An isoleucine on a helical stretch of the target, a cyanobacterial DUF1823 domain-containing protein, was the residue around which two helices of a 70-residue minibinder gathered. Every structure and every effect on binding described here was predicted by computation, and none was measured.

Target sequence: MGITITDELLWAILKDELSDAEANALVWQALGYVWDEAQSCWKTDLVAPEWRQDYPEPPDFIASRPATVKLTRSIPAPYKQLLKEELGFAGYSINELVPRKTRRATMTNWLLAYRRSQQD

Starting binder: QSALERYARKVLKKIKKWLKENGGPSEYLKGAVDDLDKIIKALKAGGSGFSKELIAEMEATKKELKAAAQ

Computed backbone of the complex, before any changes:
């Protein structure tokens, strides 16, 4: 609830205008990971048990295939087409099929699903 | 033609690598499915000059990619 996920922010991820670090930070924040500056550690009090159990520190969703797979599986079935339905994103061409781009799109779809779930 | 066949095999390799490395469905692949369709149609239009095995492999790969796009 603490972050505002706008269509503009989501398009910035898709258009490679946000860095990998910035995209990761959005997903981490929405999952409930909080950096404690004073103790130099991640606080996971607000993170669901199934996430904090596998990832006591938040994962790099672009570099880690197992993390991206878990993220994909966590998107409810009705929300898996939201990039097309909400943003009009037409998908990638063959030349754009690289893990970095497709994992960033998964993160964008997950953030859309998160936003939709906060509105219900 | 030989250039088209080389391109089609390069595309197959790229898509199979992506499917192996990404492990999840992604609706974002619809553009790539459309591109595959164009290549398959071009191969078929070349008649018996192109491998039936290549066309069959392209069709199977397209089916896998469409399933991932669900």
């Amino acid at each position: 609830m603490g972050i505002t996920i706008t269509d503009e922010l989501l398009w910035a991820i898709l258009k490679d205008e946000l860095s990998d670090a910035e995209a990761n930070a959005l997903v981490w924040q929405a999952l409930g990971y909080v950096w404690d500056e004073a103790q130099s550690c991640w606080k996971t009090d607000l993170v669901a048990p199934e996430w904090r159990q596998d990832y006591p520190e938040p994962p790099d969703f672009i570099a880690s295939r197992p993390a991206t797979v878990k993220l994909t599986r966590s998107i409810p079935a009705p929300y898996k087409q939201l990039l097309k339905e909400e943003l009009g994103f037409a998908g990638y061409s063959i030349n754009e099929l690289v893990p970095r781009k497709t994992r960033r799109a998964t993160m964008t779809n997950w953030l859309l699903a998160y936003r939709r779930s906060q509105q219900d | 033609q030989s250039a088209l066949e080389r391109y089609a095999r390069k595309v197959l390799k790229k898509i199979k690598k992506w499917l192996k490395e990404n492990g999840g469905p992604s609706e974002y692949l619809k553009g790539a499915v459309d591109d595959l369709d164009k290549i398959i149609k071009a191969l078929k239009a070349g008649g018996s000059g192109f491998s039936k095995e290549l066309i069959a492999e392209m069709e199977a790969t397209k089916k896998e990619l469409k399933a991932a796009a669900q």

That isoleucine, Ile94, met the binder's Val11, Lys14 and Ile15 from helix 1 and Ala32 and Asp35 from helix 2. Binder Trp18 covered the target's Leu97, Val98 and Thr102, while Tyr28, in the loop between the helices, reached the target's Leu83, Phe89 and Tyr92. All swaps were made in the binder. Each design was built from and compared with the incumbent, the best design up to that point, and its swaps were discarded unless it took over.

## Design 1: K14Y/L36Y

K14Y/L36Y was predicted to weaken binding. Lys14 had rested against the target's Ile94, which Leu36 only grazed. Two aromatic rings may have crowded that spot, but the variant could not be placed reliably on the target.

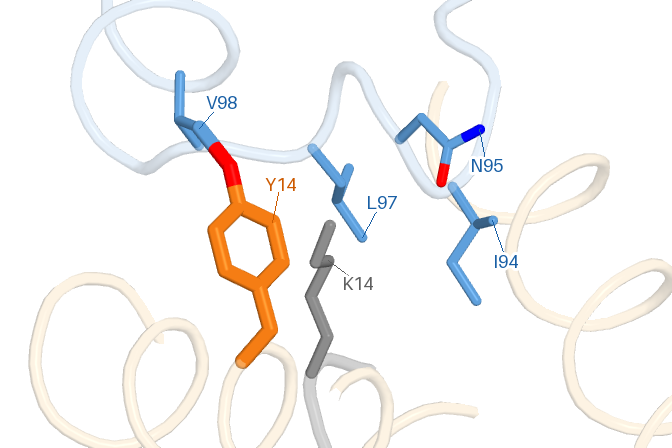
K14Y near target Ile94, Asn95, Leu97 and Val98, with the old side chain gray, the new one orange and target residues blue. Each close-up shows one of several predicted models, with close polar atoms joined by dashes; the description keeps to bonds found in a majority of the models.

## Design 2: A32Y

On its own, A32Y was predicted to weaken binding. Ala32 had lain against the target's Ile94 and Leu97, its backbone hydrogen-bonded to that of Tyr92. The variant's position was uncertain, but so close a backbone approach probably left little room for a large side chain.

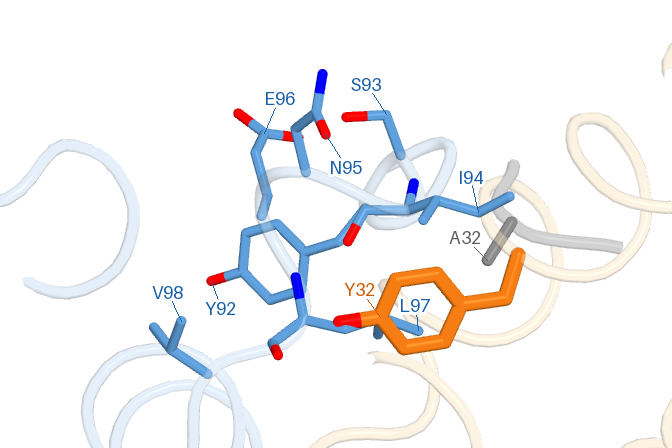
A32Y, laid onto the earlier design's pose, beside target residues Tyr92 to Val98.

## Design 3: K14E/E21Y/A32L/L36I

Weaker binding was predicted for K14E/E21Y/A32L/L36I, which found no dependable placement. The swaps reversed a charge beside the target's Ile94, replaced a glutamate whose backbone had bonded to Arg103, and again enlarged Ala32. Crowding at position 32 was plausible, though not separable from the rest.

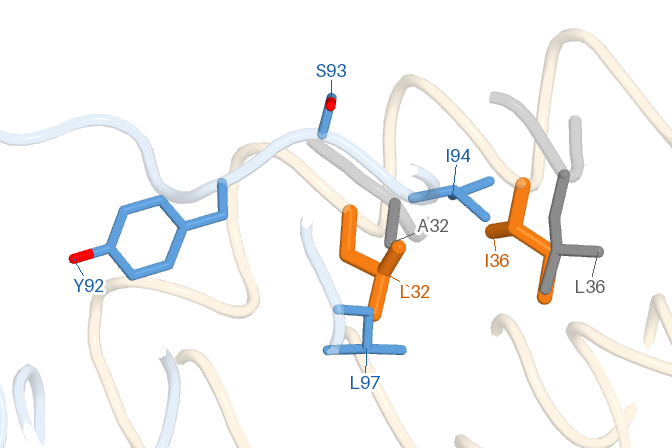
A32L/L36I with target Tyr92, Ser93, Ile94 and Leu97.

## Design 4: Y28H/K30D

Y28H/K30D was predicted to strengthen binding greatly and became the incumbent. Lys30 had made no lasting contact, whereas Asp30 formed a salt bridge with the target's Lys84 and a backbone hydrogen bond with Ala90. His28 kept the tyrosine's contacts with Leu83, Phe89 and Asn109, left Tyr92, Ala105 and Thr106, and reached Gln81, Lys84 and the Leu83 backbone. Binder Glu27 also paired with target Lys80. Turning a positive charge negative opposite a lysine was a likely benefit, although neither swap was tried alone.

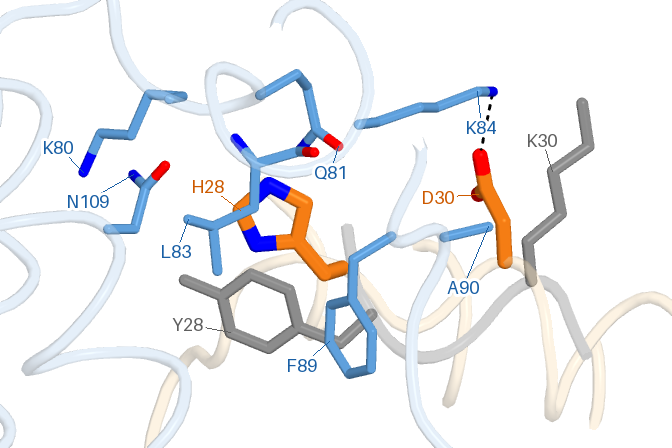
Y28H/K30D with target Lys80, Gln81, Leu83, Lys84, Phe89, Ala90 and Asn109.

## Design 5: K14R/W18Y/E27L/G31P

With K14R/W18Y/E27L/G31P, binding was predicted to strengthen, and all four swaps were carried forward. Gly31 had offered a backbone hydrogen bond to the target's Ala90; Pro31 instead laid its ring along Ala90, Gly91 and Tyr92, and may also have stiffened the start of helix 2. Tyr18 preserved the tryptophan's contacts, including the hydrogen bond to Thr102. Arg14 stayed on Ile94 and touched Asn95 without the earlier hydrogen bond, while Leu27 kept Thr72 but gave up Lys80 and Thr106. Binder His28 also gained a backbone bond with Tyr92. No single swap could be credited.

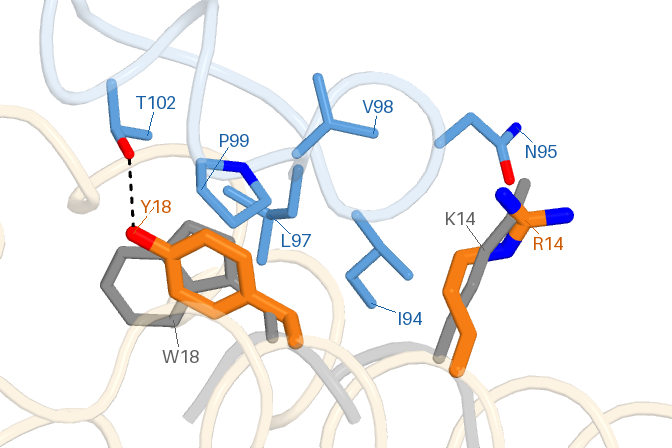
W18Y/K14R with target Ile94, Asn95, Leu97, Val98, Pro99 and Thr102.

## Design 6: H28V/P31Y

H28V/P31Y was predicted to weaken binding sharply. Val28 lost the histidine's contacts with the target's Leu83 and Asn109 and its backbone bond to Tyr92. Tyr31 no longer touched Tyr92, and binder Ala32 lost its own bond to that residue. The pair appeared to have loosened the binder's hold on this target loop.

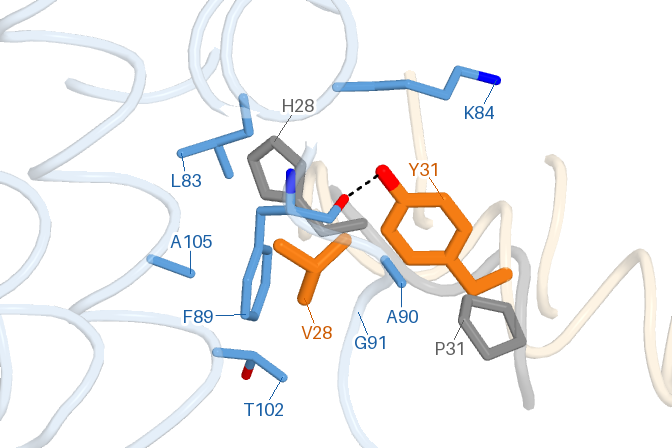
H28V/P31Y with target Leu83, Lys84, Phe89, Ala90, Gly91, Thr102 and Ala105.

## Design 7: D35L/L36K

The prediction for D35L/L36K was weaker binding. Leu35 touched the target's Ile94, as the aspartate had, and Lys36 lost the leucine's marginal contact. Farther away, binder His28 let go of Phe89, Tyr92 and Ala105. A lysine in place of Leu36 may have disturbed the binder's own core and shifted the loop.

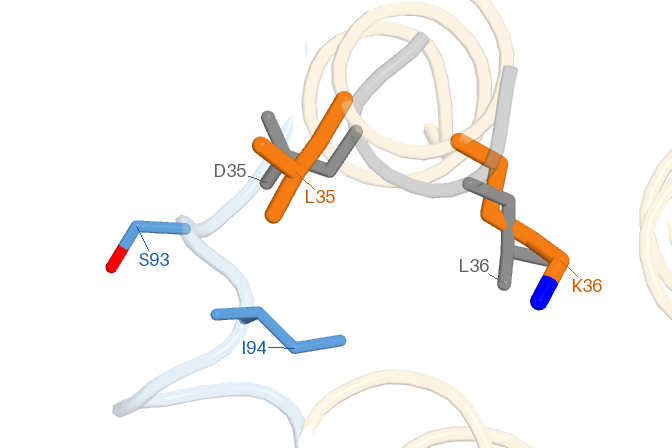
D35L/L36K with target Ser93 and Ile94.

## Design 8: G23L/S26P/L29V/D35N

Binding was predicted to weaken substantially with G23L/S26P/L29V/D35N. The three replaced loop residues had only brushed the target, and Asn35 kept the contact with Ile94. Yet binder Asn22 lost its backbone bond to Arg103, Pro25 left Val69, and Ala32 left Leu97. Removing a glycine and adding a proline probably altered the loop's shape.

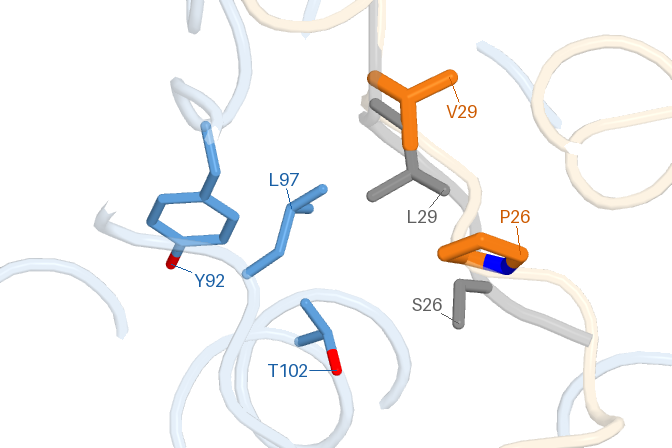
L29V/S26P with target Tyr92, Leu97 and Thr102.

## Design 9: G24R

The single swap G24R was predicted to weaken binding. Gly24 had just reached the target's Val69, but Arg24 found no consistent partner and the whole binder shifted. Binder Arg14 left Ile94, and Pro25 and Leu27 moved onto Thr102. The loop may have needed a backbone conformation that glycine adopts most easily.

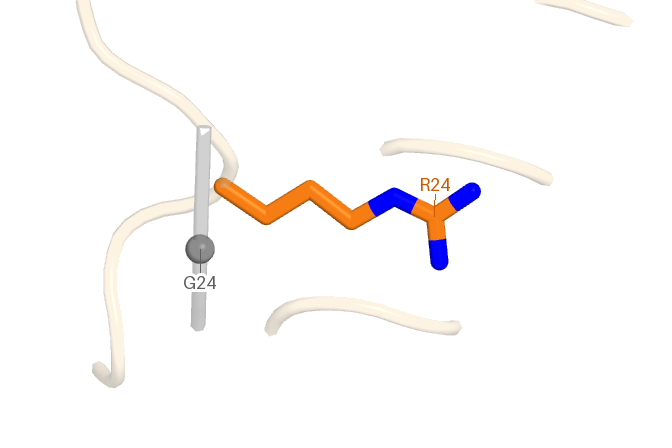
G24R, with the old binder laid onto the new pose and no target residue close enough to draw.

## Design 10: P25T

P25T, too, was predicted to weaken binding. Pro25 had touched the target's Val69 and Thr72, and Thr25 retained only Thr72. The contact change was modest, so the loss of proline's restraint on the loop may have mattered more.

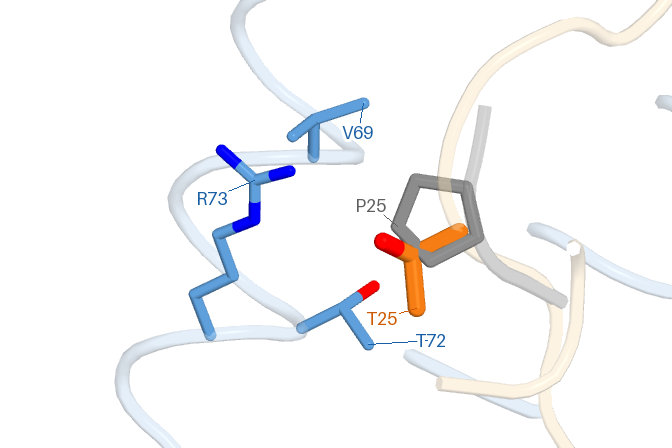
P25T with target Val69, Thr72 and Arg73.

## Design 11: I15Y/Y18F/N22E/P31V

Despite adding contacts, I15Y/Y18F/N22E/P31V was predicted to weaken binding. Tyr15 reached the target's Leu97, Val31 reached Ser93, and Glu22 exchanged the asparagine's hydrogen bonds to Arg103 for a salt bridge. However, Phe18 lacked the hydroxyl that had bonded to Thr102, binder Val11 left Ile94, and His28 lost Phe89 and Tyr92. The losses seemed to outweigh the additions.

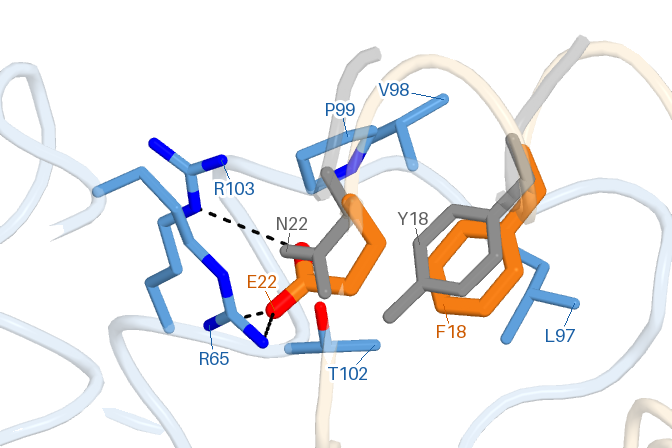
Y18F/N22E with target Arg65, Leu97, Val98, Pro99, Thr102 and Arg103.

## Design 12: S26I/L27I/P31Y/L65G

S26I/L27I/P31Y/L65G was predicted to weaken binding severely, and its placement was unreliable. It put two β-branched residues in the loop and removed the proline ring from the target's Ala90 to Tyr92. Glycine at binder position 65, previously only just in reach of Leu97, could also have destabilized helix 3.

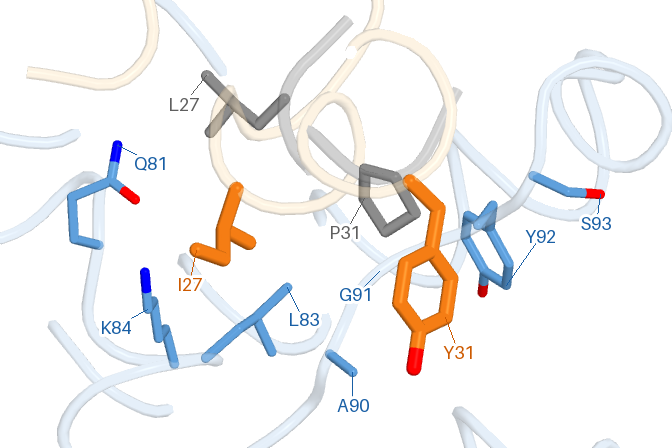
P31Y/L27I with target Gln81, Leu83, Lys84 and Ala90 to Ser93.

## Design 13: Y18F/S26N/L27G/L36V

For Y18F/S26N/L27G/L36V, the model predicted weakened binding. Phe18 lost the hydrogen bond to the target's Thr102 along with Val98 and Pro99, and Gly27 had no side chain to offer Thr72. Asn26 bonded to Thr102 and Val36 settled against Ile94, apparently without compensating. Both Phe18 designs thus fared worse, which suggested, without isolating it, a role for the tyrosine hydroxyl.

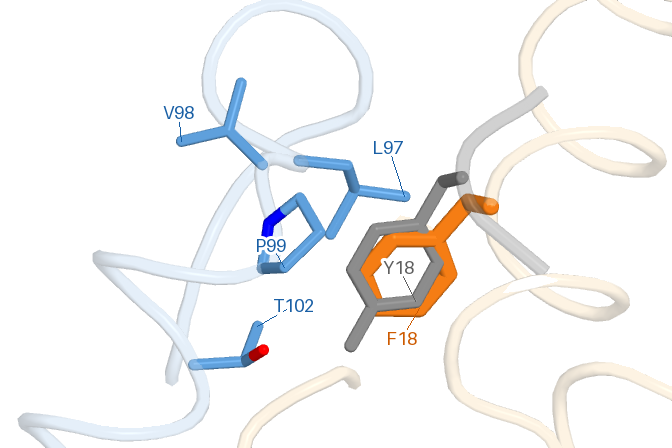
Y18F with target Leu97, Val98, Pro99 and Thr102.

## Design 14: L27W/D35Y

L27W/D35Y was predicted to weaken binding markedly. Trp27 added the target's Lys80 to the leucine's contact with Thr72, and Tyr35 remained on Ile94. Between them, however, binder Ala32 lost Ser93, Leu97 and its backbone bond to Tyr92. The larger side chains may have propped helix 2 away from the target.

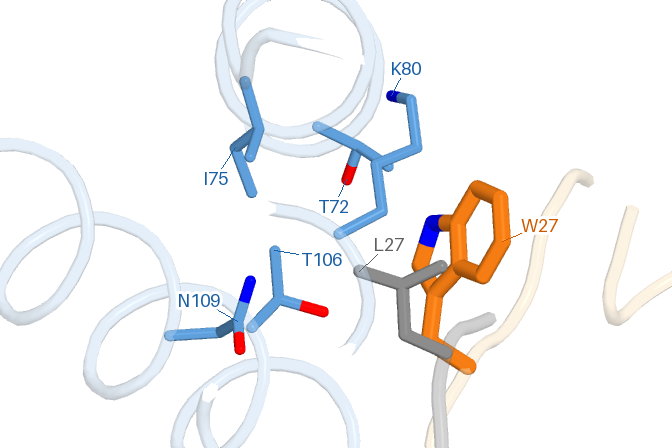
L27W with target Thr72, Ile75, Lys80, Thr106 and Asn109.

## Design 15: N22Y/D35Q

N22Y/D35Q was predicted to leave binding essentially unchanged, so the incumbent stayed. Tyr22 gave up the asparagine's side-chain bond to the target's Arg103 but kept the backbone bond, added one to Arg65, and spread over Pro99, Thr102 and Arg103. Gln35 added Ser93 and a bond to the Ile94 backbone. Either both positions were tolerant or the effects cancelled.

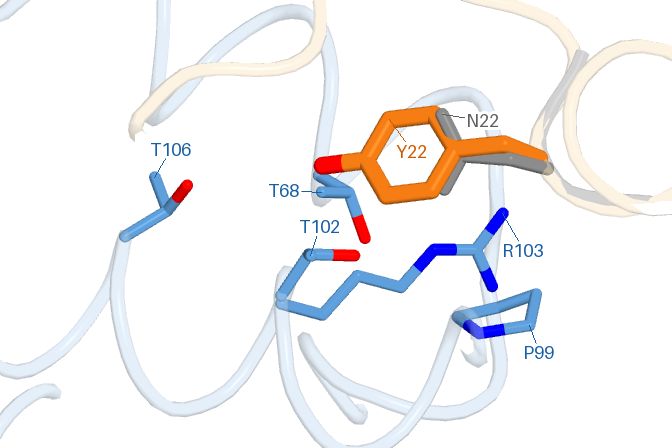
N22Y with target Thr68, Pro99, Thr102, Arg103 and Thr106.

## Design 16: L27E/A32L

Much weaker binding was predicted for L27E/A32L. The restored Glu27 only skimmed the target's Lys80 and Gln81, without its former salt bridge. Leu32 still touched Ile94 and Leu97 but lost Ser93 and the backbone bond to Tyr92. Since glutamate had been accommodated earlier and every enlargement of Ala32 had fared worse, the leucine was the likelier cause.

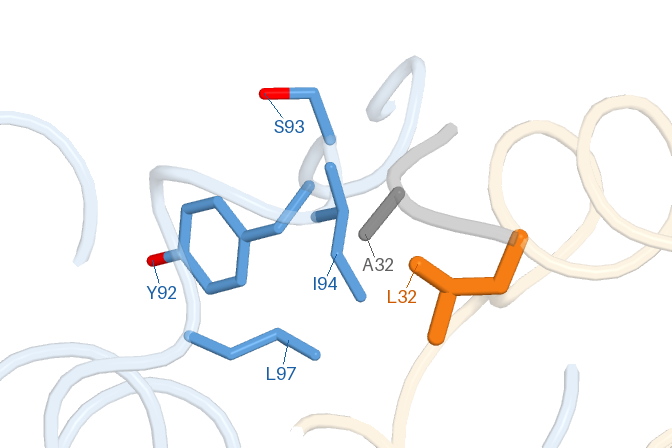
A32L with target Tyr92, Ser93, Ile94 and Leu97.

## Design 17: R9E

R9E was predicted to strengthen binding and replaced the incumbent. Neither residue at this helix 1 position made lasting contact with the target, so no direct interaction explained the result. Elsewhere, binder Pro25 traded Val69 and Thr72 for a backbone bond to Arg65, His28 left Phe89 and bonded to the Ala105 backbone, and Pro31 reached Ser93. Reducing the binder's positive charge may have suited a site bordered by lysines and arginines.

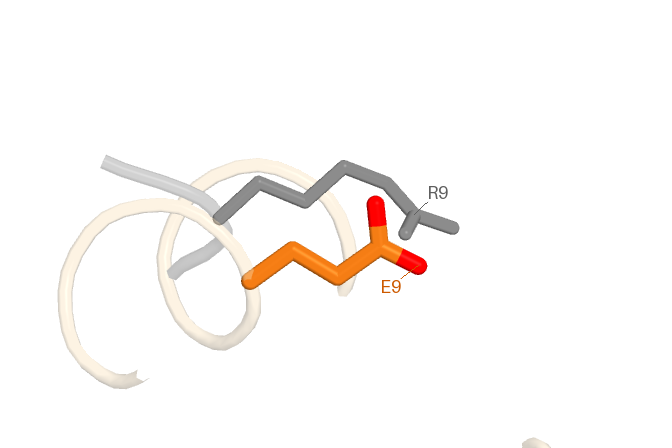
R9E, with no target residue close enough to draw.

## Design 18: P25D

P25D was predicted to weaken binding considerably. Asp25 formed a salt bridge with the target's Arg73 and touched Val69, but lost the backbone bond to Arg65. Binder Glu21 left Pro99, Asn22 lost its backbone bond to Arg103, and Pro31 left Ser93. As with threonine, replacing the proline probably relaxed the loop, at a cost the new ion pair did not repay.

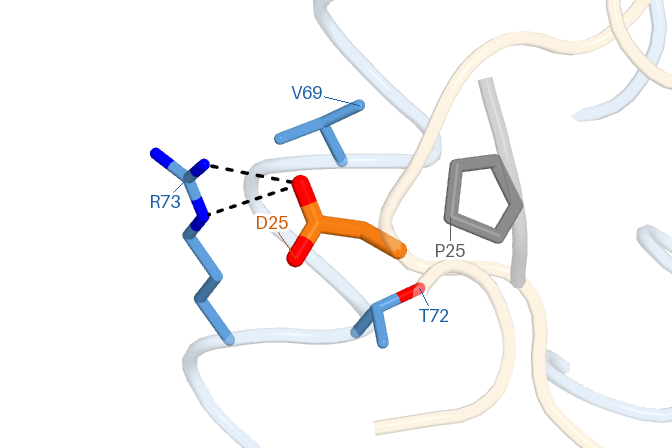
P25D, with the old binder laid onto the new pose, beside target Val69, Thr72 and Arg73.

## What the target wanted

Design 17 was the best overall, carrying R9E/K14R/W18Y/E27L/Y28H/K30D/G31P. It was predicted to bind far more strongly than the starting binder, with a confidently modelled interface.

Final binder: QSALERYAEKVLKRIKKYLKENGGPSLHLDPAVDDLDKIIKALKAGGSGFSKELIAEMEATKKELKAAAQ

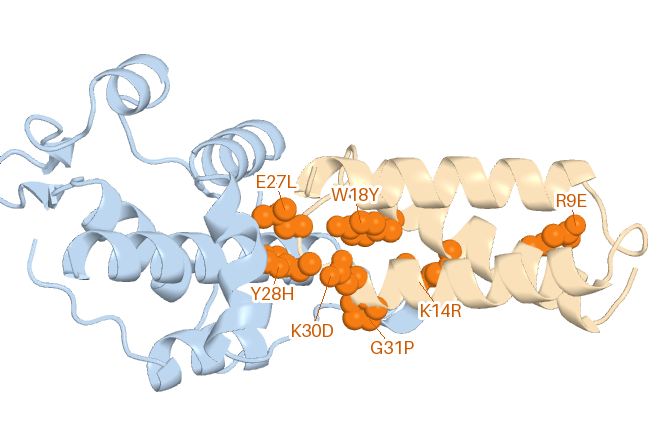
The final complex, with the target pale blue, the binder pale orange and side chains that differ from the start as orange spheres.

The predictions favored a nonpolar collar around the target's Ile94, supplied by binder Val11, Ile15, Ala32 and the aliphatic parts of Arg14 and Asp35. At position 18 they favored an aromatic ring over Leu97 to Pro99 that could also hydrogen-bond to Thr102. Along the target's Ala90 to Ser93, they favored compact residues, Pro31 and Ala32, with the backbones of His28 and Ala32 bonded to Tyr92. The preferred designs also placed histidine at 28 against Leu83 and Asn109, and an acid at 30 opposite Lys84, though these arrived together.

Away from the closest contacts, the predictions favored keeping Gly24 and Pro25 in the loop and an acid at position 9, while positions 22 and 35 appeared to allow some variety. They disfavored enlarging Ala32, loosening the loop, and adding bulk or ion pairs at the expense of the close backbone fit.